The target is a DUF4347 domain-containing protein from Microbacteriaceae, possibly just one domain of it. The site is mostly loops, with a few helix and strand residues, and mixes aromatic rings and prolines with polar and acidic side chains. The binder is a nanobody.

Target sequence: MSIKPVMRELRQAVLDGMRHTDLKLSQLTTNLDNHLDSIVRAVRDVDTFDADSVSDATARGWLGDIIARRGRRTDAGWHFLPKRDRDAAAHVPEYPGEYVLDLHGSPQQVQGGDGTMMDASTFADVVRRRTDWDGQTPIRLFSCDTGADPNGFAQQLSNDLGVDVTAPTTPVWSQPNGAPFVTDLDPVTGAPVWPPSGTWVHFSPQNGGRP

Starting nanobody: QVQLQESGGGLVAAGGSLRLSCAASGNILIGYVVGWYRQAPGKERELVASINFLDNTDYADSVKGRFTISRDNAKNTVYLAMASLKPEDTAVYYCAAERLTPYSFGYLTADNIDYWGQGTQVTVSS

Structure prediction before any mutation:
Amino acid sequence: MSIKPVMRELRQAVLDGMRHTDLKLSQLTTNLDNHLDSIVRAVRDVDTFDADSVSDATARGWLGDIIARRGRRTDAGWHFLPKRDRDAAAHVPEYPGEYVLDLHGSPQQVQGGDGTMMDASTFADVVRRRTDWDGQTPIRLFSCDTGADPNGFAQQLSNDLGVDVTAPTTPVWSQPNGAPFVTDLDPVTGAPVWPPSGTWVHFSPQNGGRP
Amino acid sequence: QVQLQESGGGLVAAGGSLRLSCAASGNILIGYVVGWYRQAPGKERELVASINFLDNTDYADSVKGRFTISRDNAKNTVYLAMASLKPEDTAVYYCAAERLTPYSFGYLTADNIDYWGQGTQVTVSS
Repeated sequence: MSIKPVMRELRQAVLDGMRHTDLKLSQLTTNLDNHLDSIVRAVRDVDTFDADSVSDATARGWLGDIIARRGRRTDAGWHFLPKRDRDAAAHVPEYPGEYVLDLHGSPQQVQGGDGTMMDASTFADVVRRRTDWDGQTPIRLFSCDTGADPNGFAQQLSNDLGVDVTAPTTPVWSQPNGAPFVTDLDPVTGAPVWPPSGTWVHFSPQNGGRP
Repeated sequence: QVQLQESGGGLVAAGGSLRLSCAASGNILIGYVVGWYRQAPGKERELVASINFLDNTDYADSVKGRFTISRDNAKNTVYLAMASLKPEDTAVYYCAAERLTPYSFGYLTADNIDYWGQGTQVTVSS
């Protein structure tokens, strides 16, 4: 059975939904969770018929943003990295007994794969709704600086999710066939400070921060 | 600024060995991934091997077990020892360096290369 007519109908429904309110986009996002891989493959496979209105560049950009915001499963947990960082995401090590969340970070916020900045409460909702995290497994943040402020992102995330969170006080540096390391960036050279100056910090929920 | 100069290329019989050198004019001792790309006639450049300042290495599947990348901090030089050479290893070999950044892992990818050498020809005769 040809998928081109089905994909054309789906693309048109998406475009019609986008002409309404942001509410229609939100509803479509929920439906896409069930069909994401199939839709991405089908969109790539209809290149000979992309000249119709369903192949509108705005609609393609919109689908790309949804997919990037969704993130992707890894062997260690989940990543929310843009396309250019996907090879690095594939090499994030497993940590027994921990669920690894891999994304760009700062002391107070994290950045999704689409560039959206999120505080801890917003990211907690993303973790609950958009990943396969079980609600119980402690989290390791592969996310630069998210443990640098003792009352910052990692502590707030621990409170919001109700689990222990381990996070770095400095940037996290990865390498293909070796352990990651945590250290400051030399402000003059841009190189990692050596020997390492960072640590992984363990945060626990405060005052009934259980889910 | 970093400048990379390759040497050690040449003509060699199949089954033979060569050692390529990449001398850097600037300090690559900390915070860089350095390695080798090659480009055969009519083909795209492909990553051959990489090494970072902690001596963590990576290799293309086609060269694993035959090629060894290493570095000498005192000489600011990266080496590619090539053994059991085959005619399909014939290419121009380019030294490349990428600065390691904390926001993207430094995996010597073509789009992220900060410095390229001029290249050195390796020809493996059958």

All structures and binding effects here are predicted by computer, not measured in a laboratory. Numbering runs sequentially along each chain, not by an antibody scheme. Each step makes swaps in the working design, the best nanobody so far, and is compared with it.

What does Ser104Tyr/Phe105Leu do in CDR3? Predicted affinity is about the same, so the starting design stays. Where serine has no stable contact, tyrosine lies against target Leu81, Asp85 and Ala88 and hydrogen-bonds to target Asp102. Leu105 keeps target Trp173, trades Ala88 for Gln175 and Phe181, and pairs its backbone with that of Ser174. The new contacts bring no net gain.

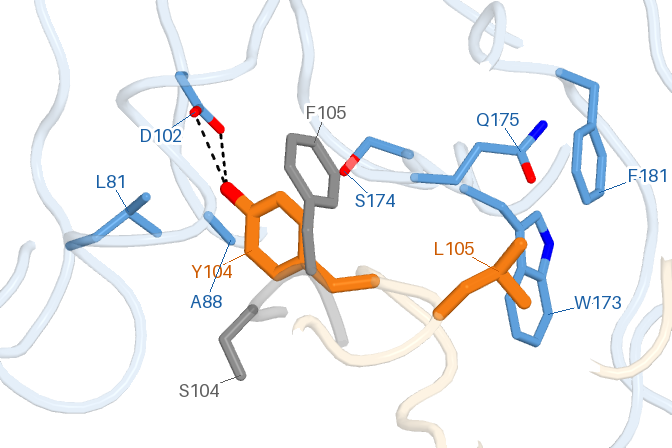
Ser104Tyr/Phe105Leu near target Asp102 and Trp173, with the old binder laid onto the new pose, old side chains gray, new ones orange and target residues blue. In every panel, a dashed line is a polar contact in that particular model; the text goes by what most predictions agree on, which may be fewer bonds.

How does Leu54Tyr fare in CDR2? It comes out far behind in the prediction. Leucine rests against target Phe181 and Trp194, whereas the variant cannot be placed reliably. A longer, hydroxyl-tipped side chain may fit this hydrophobic patch poorly.

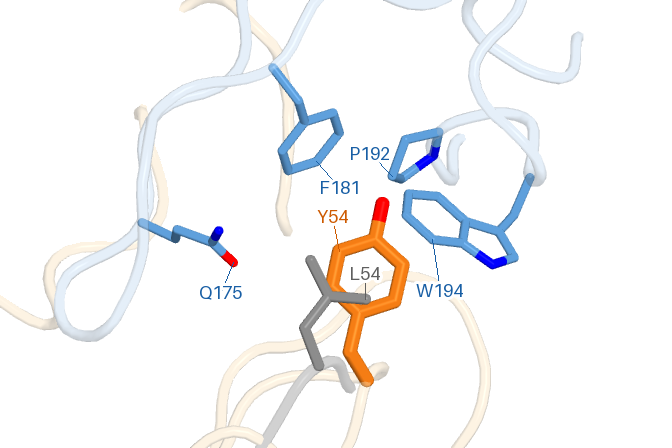
Leu54Tyr beside target Phe181, Pro192 and Trp194.

What follows from Gly31Asp/Tyr103Thr? Predicted affinity is much lower, and the binding geometry becomes uncertain. In CDR1, Gly31 only grazes target Ala191 and Pro192, while Tyr103 in CDR3 leans on target His104 and Cys144. Either a charge near nonpolar residues or a short, branched replacement for the ring could be responsible.

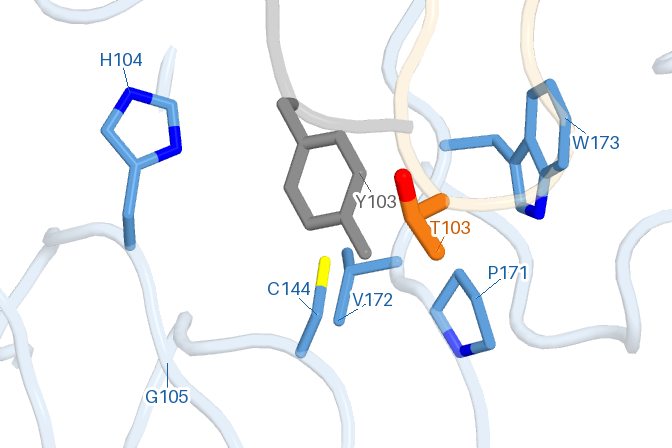
Tyr103Thr near target His104 and Cys144, with the variant laid onto the earlier pose.

And Thr101Val/Pro102Tyr, in CDR3? This pair falls far behind in the prediction, with no dependable pose. Thr101 hardly reaches target Trp173, but Pro102 nestles among target Pro171, Trp173 and Leu185. Proline's compact ring may both fit there and shape the loop, though this step does not separate the swaps.

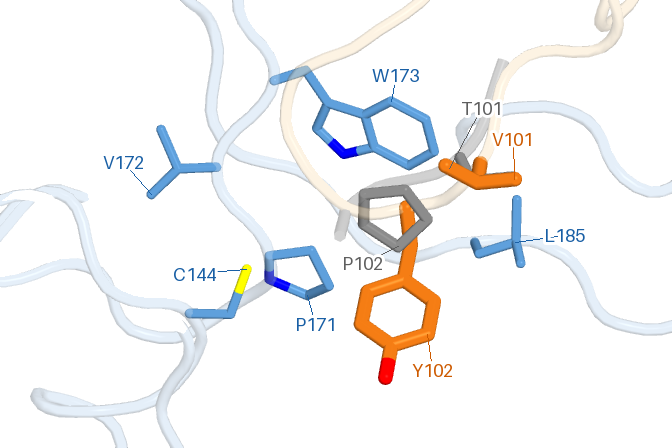
Thr101Val/Pro102Tyr beside target Pro171, Trp173 and Leu185.

Where does Tyr103Leu/Thr109Asp land? It is roughly level in the prediction and is not kept. Leucine holds target His104 but lets go of Cys144, and CDR3 position 109 loses a faint contact with target Asp87. Elsewhere, binder Arg99 meets target Gly190, and binder Asp58 loses its hydrogen bond to target Asn177. A ring at position 103 appears dispensable.

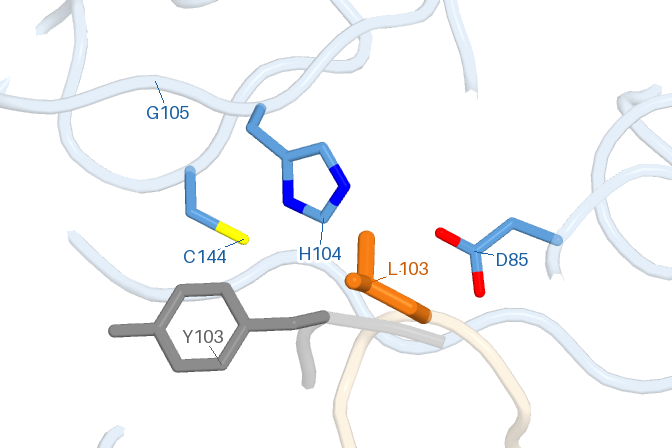
Tyr103Leu beside target His104 and Cys144.

What happens with Ile30Ala/Leu54Phe? Predicted affinity is essentially unchanged, and the working design stays. The pose shifts: Ala30 in CDR1 meets target Thr189, and Phe54 keeps target Trp194 while exchanging Phe181 for Pro192. Binder Glu98 gains a salt bridge to target Arg84, but binder Asn52 loses its hydrogen bond to target Gln175, and binder Phe53 slides from target Phe181 and Pro192 to Ala191. Gains and losses plausibly cancel.

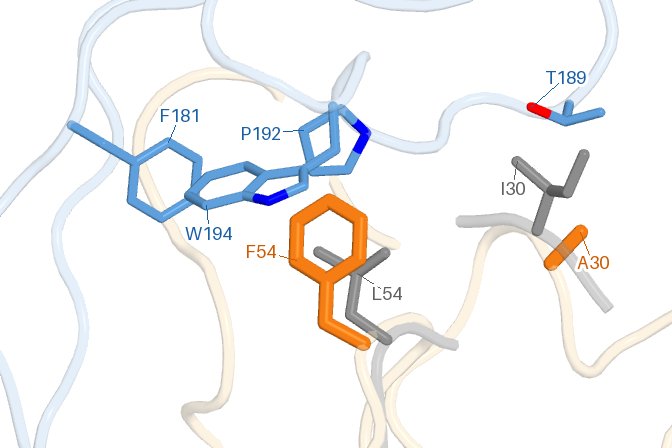
Ile30Ala/Leu54Phe near target Thr189, Pro192 and Trp194, with the old binder laid onto the new pose.

How about Thr101Met/Pro102Ile? Predicted affinity is lower, and no trustworthy pose emerges. Isoleucine is nonpolar, like the patch around target Trp173 and Leu185, but lacks proline's backbone constraint. Hydrophobicity alone may be insufficient, although methionine could also contribute.

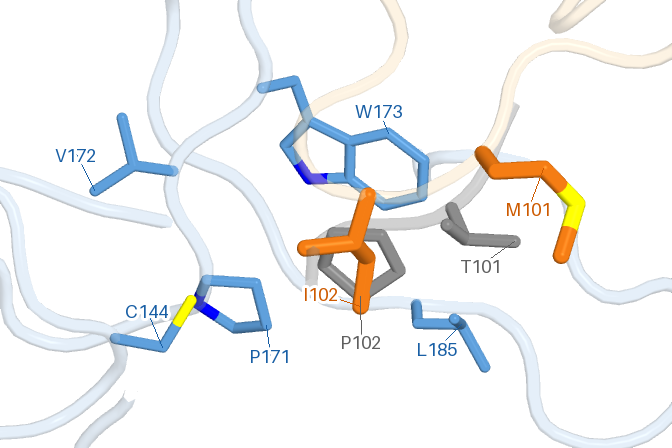
Thr101Met/Pro102Ile beside target Pro171, Trp173 and Leu185.

What does Phe53Val do in CDR2? It comes out behind in the prediction. Phenylalanine spans target Phe181, Pro192 and Trp194. The variant's placement is uncertain, but valine is probably too short to bridge these rings.

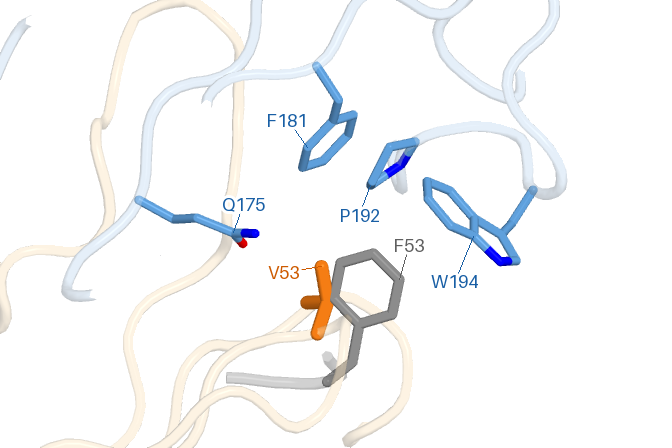
Phe53Val beside target Phe181, Pro192 and Trp194.

What comes of Asn56Leu/Leu100Arg? Predicted affinity is far lower, with no reliable pose. Asn56 in CDR2 lies against target Gln175 and Asn177 and hydrogen-bonds to the latter's backbone, which leucine's side chain cannot do. In CDR3, arginine puts a charge where Leu100 touches target Trp173. Either change could be costly.

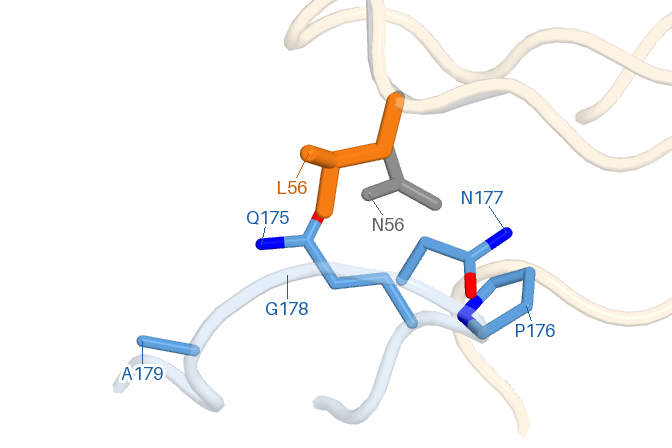
Asn56Leu near target Gln175 and Asn177, with the variant laid onto the earlier pose.

How does Asn56Arg/Tyr107Arg compare? It trails in the prediction, and its pose is unresolved. Tyr107 in CDR3 sits among target Ala88, His91, Gln175 and Pro176 and hydrogen-bonds to Ser174. Long, flexible arginines may reproduce neither that fit nor the close polar contact of binder Asn56.

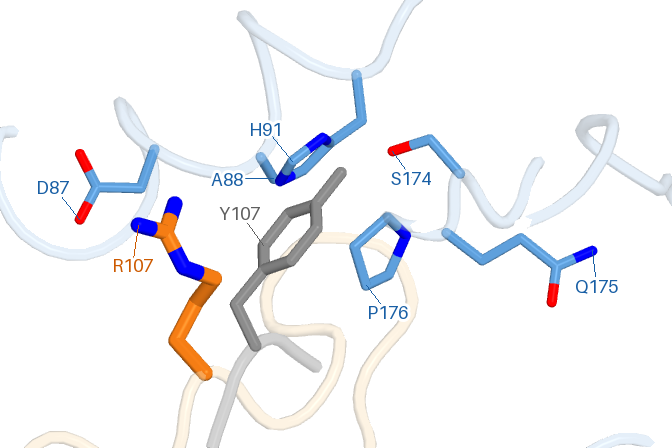
Tyr107Arg beside target His91, Ser174 and Pro176.

What happens with Asn56Asp/Leu100Tyr? Predicted affinity is higher, and this becomes the working design. In a shifted pose, Tyr100 lies on target Ala191 and Pro192, whereas leucine touches Trp173; Asp56 only brushes target Gln175. Binder Phe53 gains target Ala191, and binder Tyr103 gains target Ala88 and Ala89. Binder Phe53 and Leu54 leave target Phe181, and binder Asn52 loses its hydrogen bond. Aromatic rings often stack well on proline, which may help here, but neither swap is tested alone.

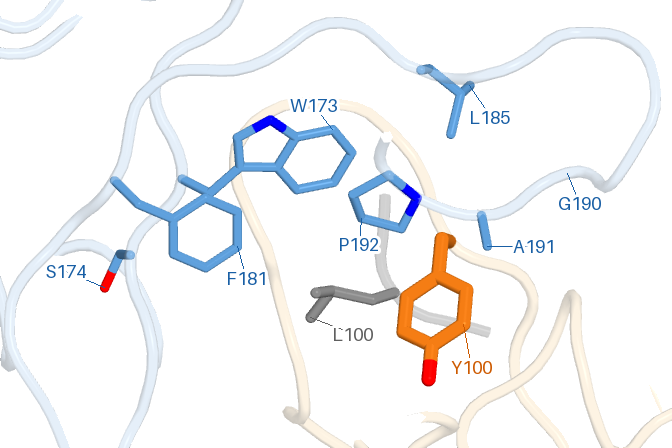
Leu100Tyr beside target Trp173, Ala191 and Pro192.

Where does Ser104Phe land? It comes out ahead in the prediction and is carried forward. Serine only skims the surface, while phenylalanine presses against target Asp85, Ala88 and His104, probably filling unused space. Binder Tyr103 trades target Asp85 and Ala89 for Ser174, and the backbone of binder Thr57 loses a hydrogen bond to target Asn177.

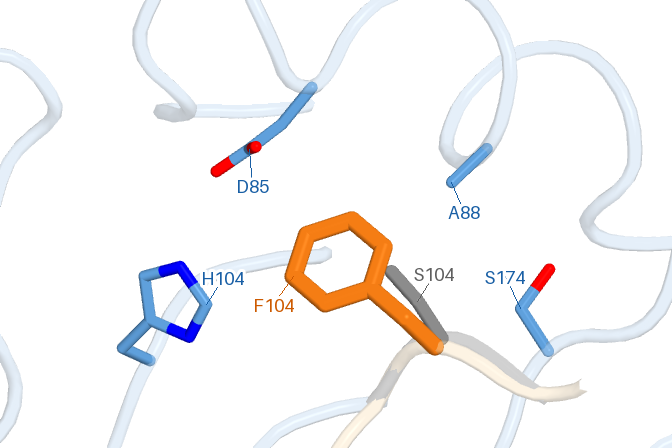
Ser104Phe beside target Asp85, Ala88 and His104.

What follows from Tyr103Arg/Phe105Ala? Predicted affinity is much higher, and both swaps join the working design. Tyr103 by now hydrogen-bonds to target Asp102; arginine makes a salt bridge there instead. It keeps target Phe142 and the backbone pairing with Val172 and Ser174, and adds a hydrogen bond to Ser174. Ala105 gives up target Gln175 and Pro192 but retains Trp173, Phe181 and its backbone bond to Ser174.

In CDR2, Asn52 regains target Gln175, while Phe53 and Leu54 return to target Phe181. Charge pairing and reduced bulk may together let both loops settle, though their shares are unknown.

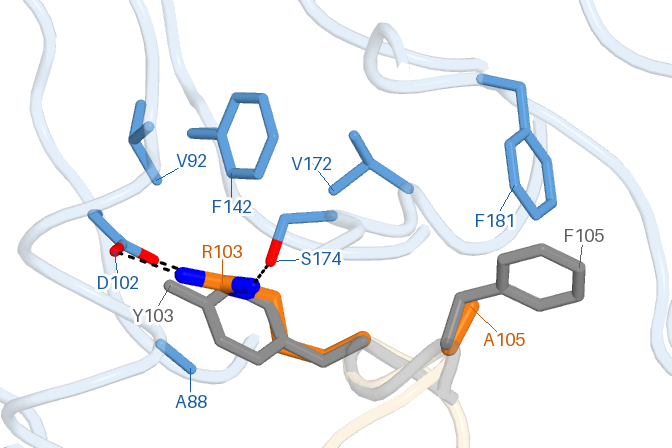
Tyr103Arg/Phe105Ala beside target Asp102, Phe142, Ser174 and Phe181.

How does Pro102Gly/Arg103Asp fare? It comes out far behind in the prediction, without a well-defined pose. Glycine removes the ring resting on target Trp173 and loosens the loop, while aspartate would bring a negative charge toward target Asp102. Both effects plausibly hurt.

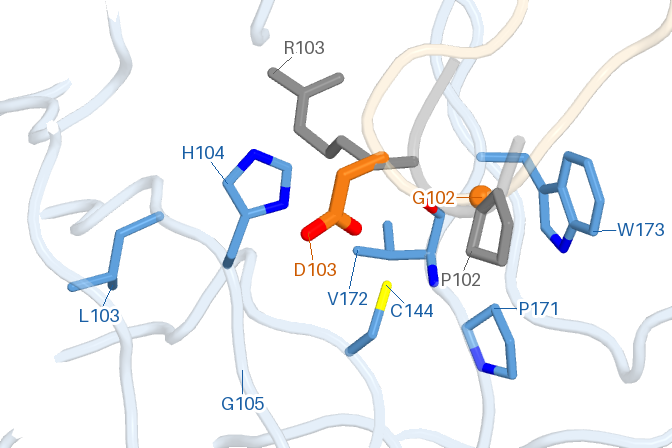
Pro102Gly/Arg103Asp beside target His104, Pro171 and Trp173.

What about Pro102Trp/Phe104Ile? Predicted affinity is much lower. Tryptophan leaves proline's patch for target Leu81, Asp85, Ala88 and His104, largely the surface that binder Phe104 occupies in the working design. Ile104 merely grazes target Trp173 and Ser174, and binder Asp56 loses its hold on target Gln175 and Asn177. The loop seems to rearrange at a cost that tryptophan's hydrogen bond to target His104 cannot repay.

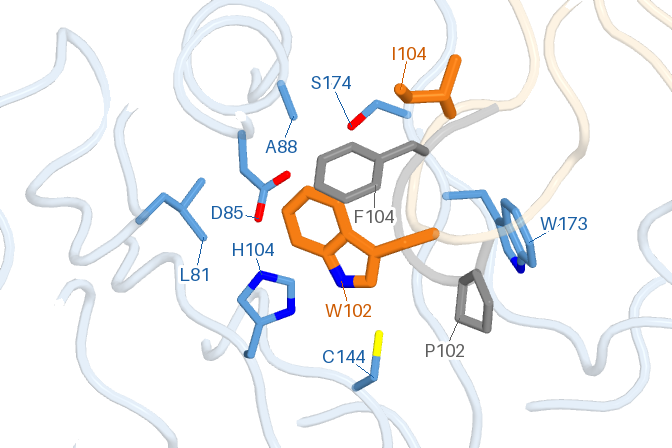
Pro102Trp/Phe104Ile beside target Asp85, Ala88, His104 and Trp173.

What does Arg99Val do in CDR3? The prediction is about even, and the swap is not kept. Neither side chain holds a lasting target contact in this pose, which probably explains the tolerance.

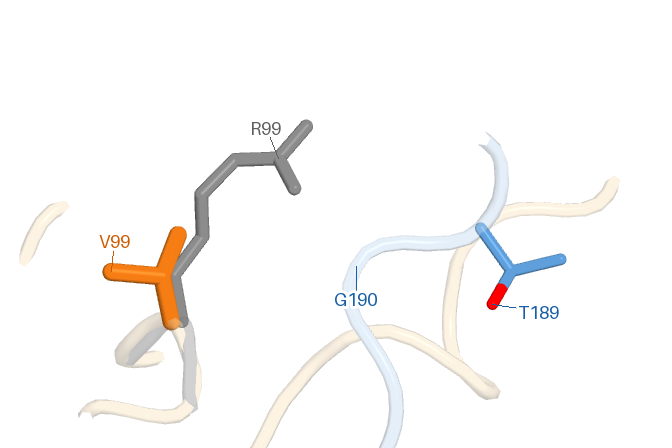
Arg99Val near target Thr189 and Gly190.

How does Phe53Val/Thr101Ile compare? It is far behind in the prediction and cannot be positioned with confidence. Valine again removes the ring spanning target Phe181, Pro192 and Trp194, a swap already unfavorable alone. Replacing Thr101, which only brushes target Trp173, may add to the loss, but the background also differs.

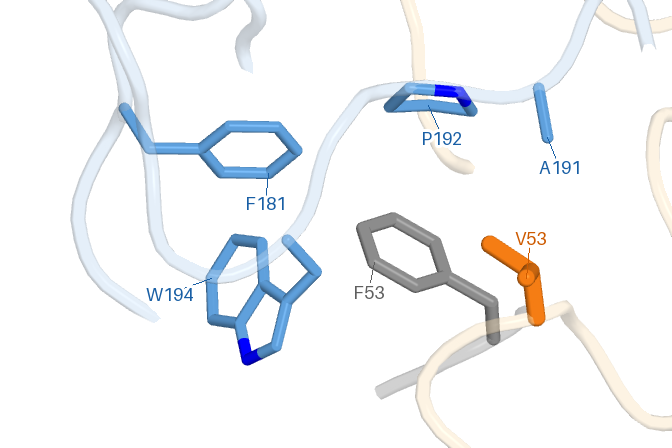
Phe53Val beside target Phe181, Ala191, Pro192 and Trp194.

The best design overall carries Asn56Asp/Leu100Tyr/Tyr103Arg/Ser104Phe/Phe105Ala. Its predicted affinity is far higher than the starting nanobody's, and its interface is modelled with confidence.

Final sequence: QVQLQESGGGLVAAGGSLRLSCAASGNILIGYVVGWYRQAPGKERELVASINFLDDTDYADSVKGRFTISRDNAKNTVYLAMASLKPEDTAVYYCAAERYTPRFAGYLTADNIDYWGQGTQVTVSS

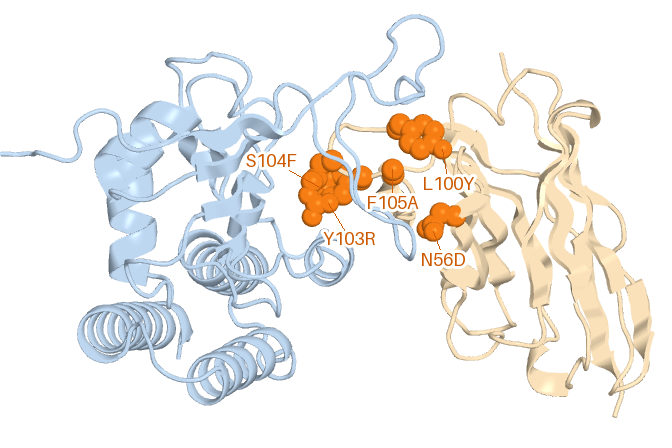
The whole final complex, with the target pale blue, the binder pale orange and side chains that differ from the start as orange spheres.

The predictions favor a CDR3 that pairs its backbone with target Val172 and Ser174. Along it, they prefer proline at 102 against target Trp173, arginine at 103 facing target Asp102, phenylalanine at 104 against target Ala88 and His104, and a small residue at 105. Tyrosines at binder positions 100 and 107 flank this stretch, on target Pro192 and Pro176 respectively. The gains at 100, 103 and 105 come only from paired swaps.

In CDR2, the favored design sets Phe53 and Leu54 on target Phe181 and Trp194, with short polar side chains at 52 and 56 hydrogen-bonding to target Gln175 and Asn177. The predictions argue against valine at binder position 53 and tyrosine at 54. Less directly, paired swaps warn against replacing Pro102, and against threonine or aspartate at 103, leucine or arginine at 56, and arginine at 100 or 107.